Researcher: The target is the Inhibitor I9 domain of subtilisin-like protease 9 from Arthroderma benhamiae.

Target sequence: SYIVVMKSTISEAEFQTHQAWASKIHRRNLGERDGTLGGLDGLKTTFEFEGLKGYSGAFDKRTIELISRNPAVDYVEVDRVVKL

Starting binder sequence: QPPIEIQIYSLRKGRPLNITLRIKPENYELALKNIFEIEKLIYSLIAAYAEPDYEYYKKKIIEKAKKLGVEVEVN

A model of the two together, with the target as the first chain:
């Protein structure tokens, strides 16, 4: 799972466009695999707090690499949340 | 009756982040009603940990979470 943080300069419209694009890339890459590994849900949770925009999701490595190179993305990190 | 406590551990920029959520019994229904917004706030907090303005975001997020029935503590 990954956390994607958007550049602070993007608009709400650009954020929405990016979310749609990321979901489309996820579906395309999932459809290109032999469906047996299609357990990844893609974009799960968006967050937006006073200019801090981003989302978490379950993406394959090919998809997250494409997302990380998108000019609207500030950075991507692996989501290592461990609950006790 | 004791509160529900949830421990969340994350690592950002090589620095550990430990978040404790506490939900008192009187807030169970409120927190359940707002569970998705609470999740979004927690992800906002995790993302904010890597930001220069972390202390500002932390304070605001904790304040908002309390209104949704969840007390948040960060180590």
């Amino acid at each position: 799972s990954y956390i994607v943080v958007m550049k602070s300069t993007i608009s709400e419209a650009e954020f929405q466009t990016h979310q749609a694009w990321a979901s489309k890339i996820h579906r395309r890459n999932l459809g290109e695999r032999d469906g047996t590994l299609g357990g990844l849900d893609g974009l799960k949770t968006t967050f937006e707090f006073e200019g801090l925009k981003g989302y978490s999701g379950a993406f394959d490595k090919r998809t997250i690499e494409l997302i990380s190179r998108n000019p609207a993305v500030d950075y991507v990190e692996v989501d290592r949340v461990v609950k006790l | 009756q004791p509160p529900i406590e949830i421990q969340i551990y994350s690592l950002r920029k090589g620095r550990p982040l430990n978040i404790t959520l506490r939900i008192k019994p009187e807030n169970y229904e409120l927190a359940l009603k707002n569970i998705f917004e609470i999740e979004k706030l927690i992800y906002s907090l995790i993302a904010a940990y890597a930001e220069p303005d972390y202390e500002y975001y932390k304070k605001k997020i904790i304040e908002k979470a309390k209104k949704l029935g969840v007390e948040v503590e960060v180590n």

Modeller: Every structure and binding outcome here is predicted by computation, and none is measured.

Researcher: What does I6M, in the binder's first strand, do?

Modeller: Its predicted effect is slightly positive, and this mutant becomes the working design. The isoleucine has no lasting contact with the target, whereas methionine rests against target V81, perhaps because it is longer and more flexible. Further along the binder, S10 and the backbone of L11 gain hydrogen bonds to target E77, while R12 moves its salt bridge from target E77 to D74.

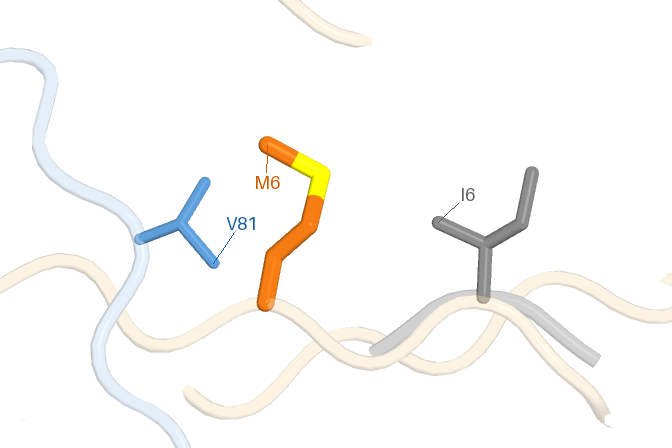
I6M beside target V81, with the old binder laid onto the new pose, the old side chain in gray, the new in orange and the target residue in blue. Throughout, dashed lines are the polar contacts of just the one model drawn; only those that persist from model to model count as bonds in the text.

Researcher: And R12K, in the loop after that strand?

Modeller: The predicted effect is neutral, so arginine stays. Both side chains lie against target Y75. Lysine gives up the salt bridge to target D74 but gains a backbone hydrogen bond to E77, and binder M6 pairs its backbone with target V82. The gains may offset the loss.

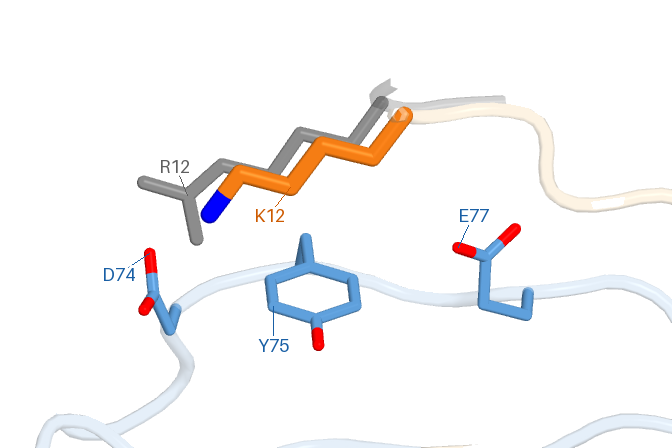
R12K with target D74, Y75 and E77.

Researcher: How does A47V, in the first helix, fare?

Modeller: It also comes out neutral and is not kept. Valine meets the same hydrophobic target residues as alanine, V5, F47 and L52, but the backbone hydrogen bond to Y75 disappears. The binder also trades hydrogen bonds with target E77 for backbone pairing with V82 and L84. There seems to be room for a little more bulk, with no net reward.

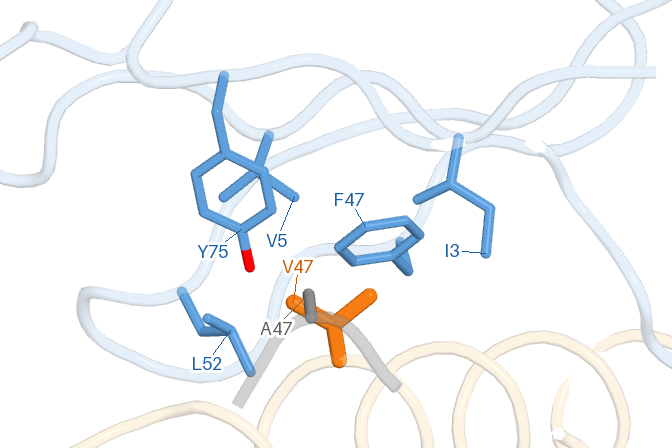
A47V among target I3, V5, F47, L52 and Y75.

Researcher: What about I35E/E39D, both in that helix?

Modeller: Together they have a slightly negative predicted effect, and both are dropped. Position 35 has no regular target partner with either side chain. At 39, glutamate only grazes target T45, while the shorter aspartate forms a hydrogen bond to it. These contacts don't explain the decline, and neither change can be singled out.

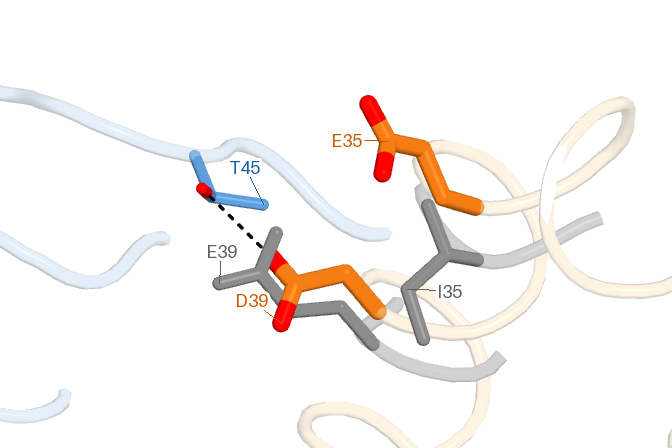
I35E/E39D with target T45.

Researcher: Take S44A/E51L, in the first helix and the loop after it.

Modeller: The predicted effect is positive, and both changes enter the working design. Alanine at 44, like serine, only brushes target F47, F49 and L52. At 51, both glutamate and leucine lean on target L52, but leucine removes a negative charge from beside target D74. Less repulsion and a better match to a hydrophobic surface are plausible reasons, though the two changes' contributions can't be separated.

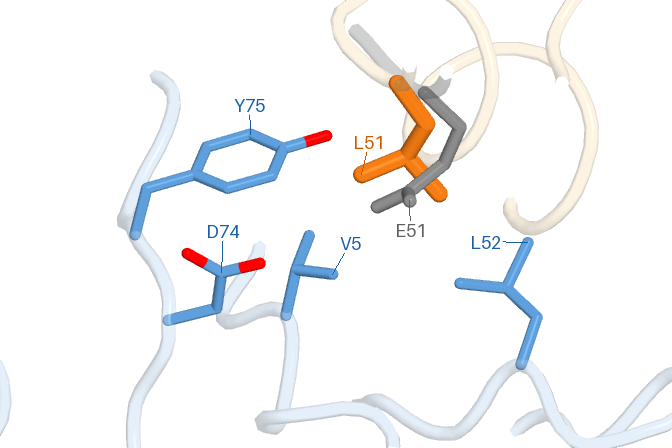
E51L near target V5, L52, D74 and Y75.

Researcher: Back in the first strand, what happens with M6W?

Modeller: Methionine stays, as the predicted effect is slightly negative. Tryptophan sits against target V81 just as methionine does, so the large ring finds no additional partner, and binder R12 loses a backbone hydrogen bond to target E77. A flexible chain may fit here a little better than either a rigid ring or branched isoleucine.

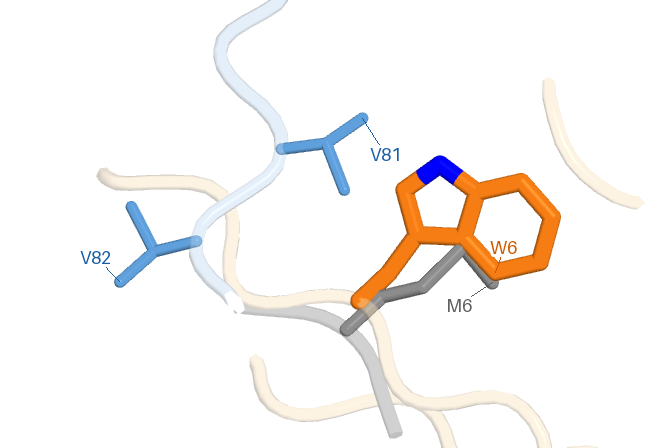
M6W with target V81 and V82.

Researcher: What does A47Y do in the first helix?

Modeller: Its predicted effect is strongly negative, and it is discarded. Alanine nestles against target V5, F47 and L52, with a backbone hydrogen bond to Y75. With tyrosine, the binder can't be placed reliably on the target, so there are no new contacts to interpret. Since valine is tolerated, the likely problem is that the ring is too large for the space.

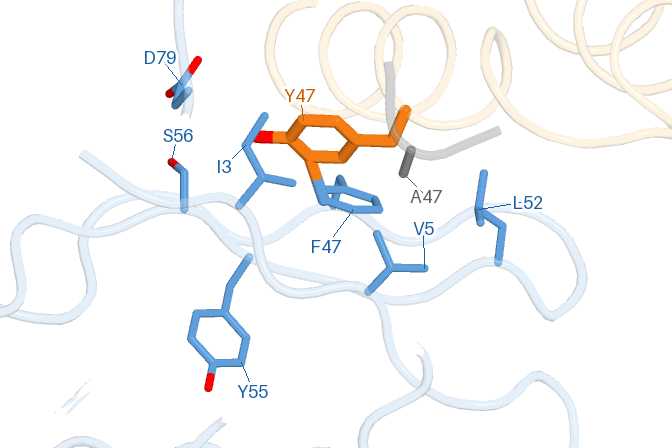
A47Y with target I3, V5, F47, L52, Y55, S56 and D79.

Researcher: And Q7W/L41W, in the first strand and first helix?

Modeller: For this pair the predicted effect is negative, so the working design stands. Position 7 loses its backbone pairing with target V82 and only skims R80 and V81. Tryptophan at 41 keeps leucine's contact with target F49. Binder A44 and K64 gain contacts, but the R12 salt bridge to target D74, the A47 contact with target L52 and the Y57 hydrogen bond to target E50 all go. Added bulk may shift the binder, and either tryptophan could be responsible.

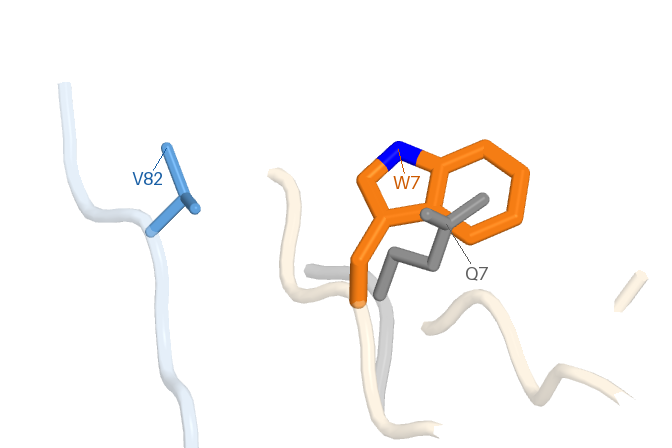
Q7W beside target V82.

Researcher: How about A50K, in the loop after the first helix?

Modeller: The predicted effect is negative, and alanine is retained. Lysine keeps the contact with target Y75 and adds a salt bridge to E77. However, binder S10 and L11 lose their hydrogen bonds to that same glutamate, and M6 moves from target V81 to K83. The lysine may compete for a partner that is already well used, so the new salt bridge could cost more than it brings.

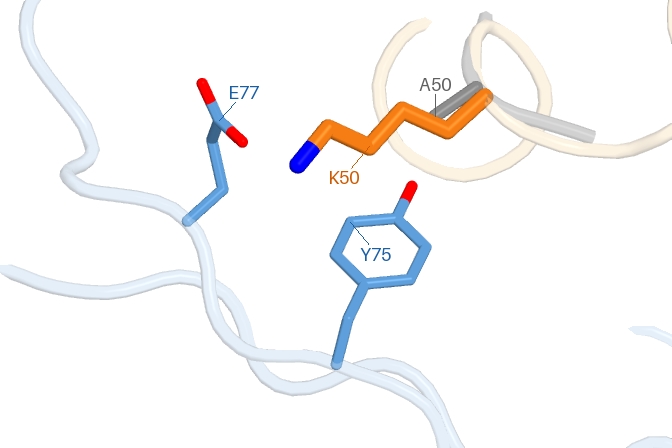
A50K with target Y75 and E77.

Researcher: What comes of E39V, in the first helix?

Modeller: This mutant is neutral in the prediction and is left behind. Glutamate's contact with target T45 is marginal, and valine has no persistent partner. Elsewhere, binder I4 and M6 gain contacts with target L84 and V82, while R12 loses its backbone hydrogen bond to target E77. Position 39 appears to contribute little.

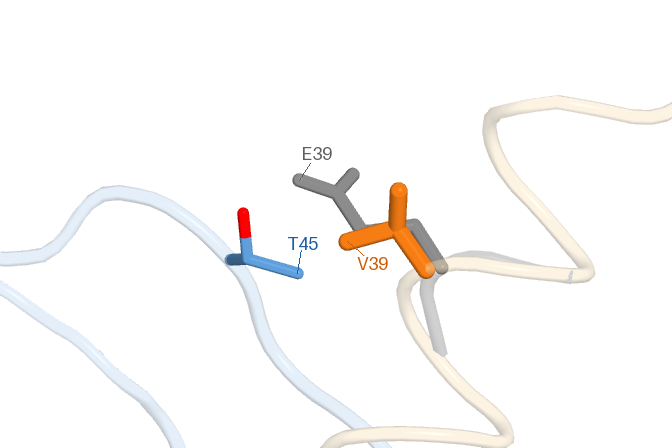
E39V near target T45.

Researcher: And Q7E, in the first strand?

Modeller: Here the predicted effect is positive, and the change joins the working design. Glutamine pairs its backbone with target V82, whereas glutamate has only glancing contact with R80, V81 and V82. The contacts don't account for the gain. Attraction to the positive charge of target R80 is possible, but no salt bridge appears.

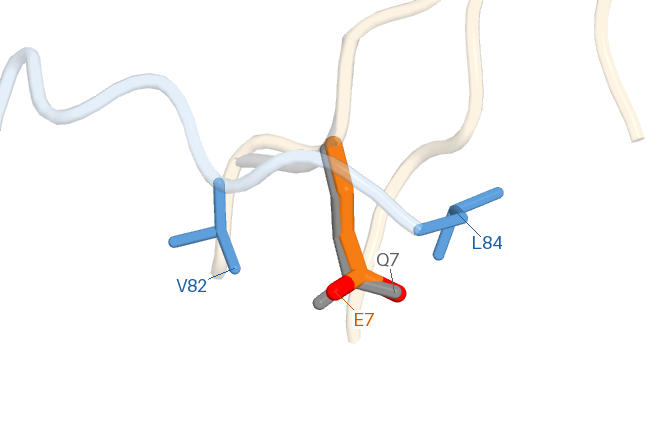
Q7E with target V82 and L84.

Researcher: What does L51R do in the loop between the helices?

Modeller: Its predicted effect is neutral, so leucine remains. Arginine lies against target L52 and Y75 as leucine does, probably using the hydrocarbon part of its side chain. It forms no salt bridge with nearby target D74. The binder's first strand gains contacts with target V82 and L84, while binder K40 leaves target T45.

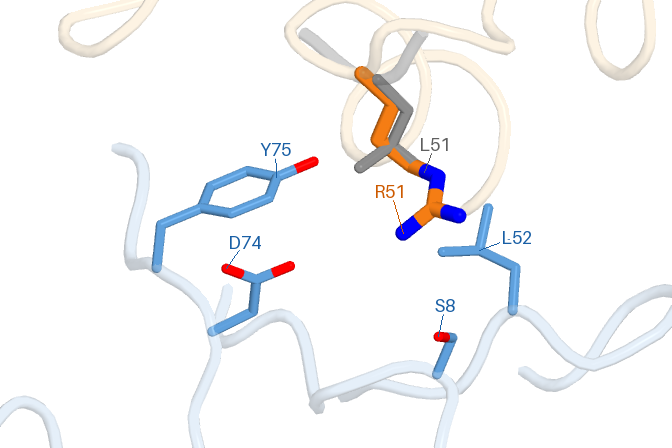
L51R with target S8, L52, D74 and Y75.

Researcher: And L51Y at the same position?

Modeller: That has a strongly negative predicted effect and is rejected. Tyrosine keeps target L52 and Y75, reaches V5 and D74, and forms a hydrogen bond to D74. Meanwhile, binder R12 loses its backbone hydrogen bond to target E77, and binder K40 and Y57 no longer rest against target T45 and E50. Accommodating the rigid ring may disturb the wider interface, despite the richer local contacts.

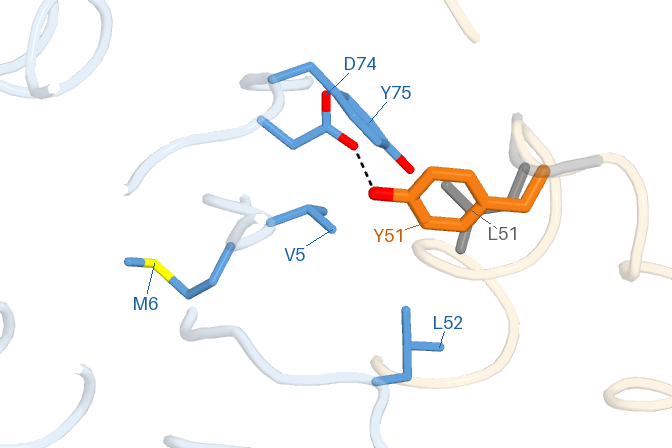
L51Y among target V5, M6, L52, D74 and Y75.

Researcher: What about A50K/L51G, side by side in that loop?

Modeller: The predicted effect is strongly negative, and neither change is kept. Alanine and leucine together cover target Y75 and L52, whereas lysine and glycine both disengage. The hydrogen bonds from binder S10 and L11 to target E77 vanish, as does the R12 salt bridge to target D74. Glycine removes a hydrophobic side chain and may loosen the loop, but A50K alone is unfavorable in an earlier working design, so glycine can't be given all the blame.

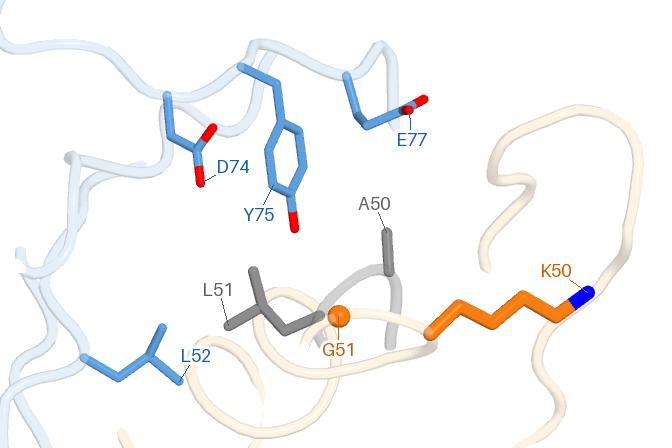
A50K/L51G with target L52, D74, Y75 and E77.

Researcher: How does Y43D, in the first helix, turn out?

Modeller: Negative in its predicted effect, so tyrosine stays. The ring spans target I3, T45, F47, S56 and D79, with a hydrogen bond to D79. Aspartate still touches I3 and F47, and gains hydrogen bonds to T45 and S56 and a salt bridge to target R80. It also puts a negative charge near D79. That repulsion and the loss of the broad ring probably outweigh the new polar contacts.

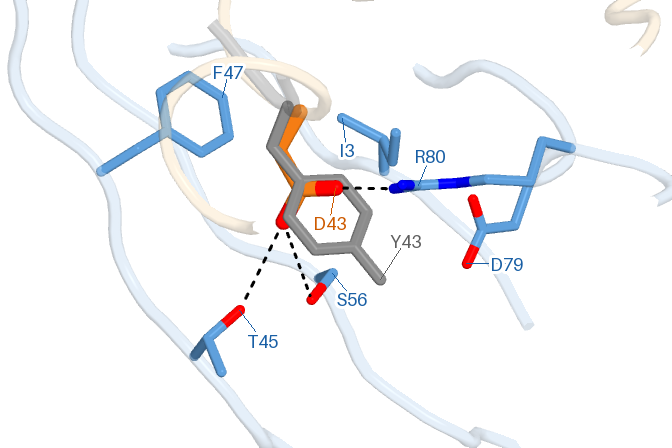
Y43D with target I3, T45, F47, S56, D79 and R80.

Researcher: And L51M, back in the loop?

Modeller: The predicted effect is neutral, and the working design keeps leucine. Methionine preserves the contacts with target L52 and Y75, as suits a hydrophobic chain of similar size. Binder R12 loses its backbone hydrogen bond to target E77 and K40 its contact with target T45, at no evident cost. Those losses alone are therefore unlikely to explain the L51Y result.

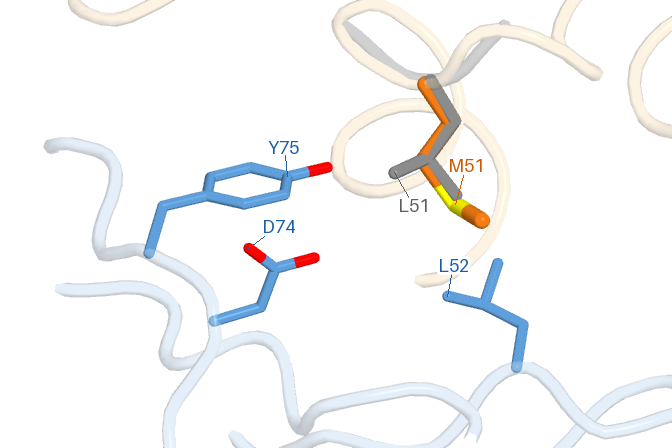
L51M with target L52, D74 and Y75.

Researcher: Which design is best overall?

Modeller: The one carrying I6M/Q7E/S44A/E51L. Relative to the start, the predicted effect is strongly positive, although confidence in the modelled interface is only moderate.

Final sequence: QPPIEMEIYSLRKGRPLNITLRIKPENYELALKNIFEIEKLIYALIAAYALPDYEYYKKKIIEKAKKLGVEVEVN

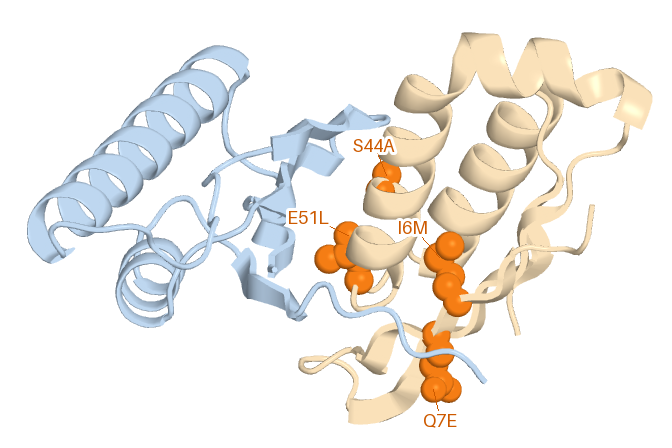
The final complex, with the target in pale blue, the binder in pale orange and the side chains that differ from the start as orange spheres.

Researcher: What does this target want from a binder?

Modeller: The predictions favor covering its hydrophobic strand residues with side chains of fitting size. Binder position 47 suits a small residue against target V5, F47 and L52, and position 43 suits tyrosine, reaching from target I3 to D79. Alanine at 50 and leucine at 51 cover target Y75 and L52, with methionine or arginine doing about as well at 51. Alanine at 44 is favored in combination with that leucine. Binder L41, Y57, K60 and I61 gather around target F49, and Y56 and Y57 form hydrogen bonds to target E50, though no single change tests their preferences.

Around the binder's first strand, the predictions favor glutamate at 7 and, slightly, methionine at 6, in an arrangement where S10, L11 and R12 engage target E77 and R12 also pairs with target D74. They disfavor tyrosine at 47 or 51, aspartate at 43, and lysine at 50, especially alongside glycine at 51. Several unfavorable mutants gain a hydrogen bond or salt bridge, so weigh any new contact against what the rest of the interface gives up.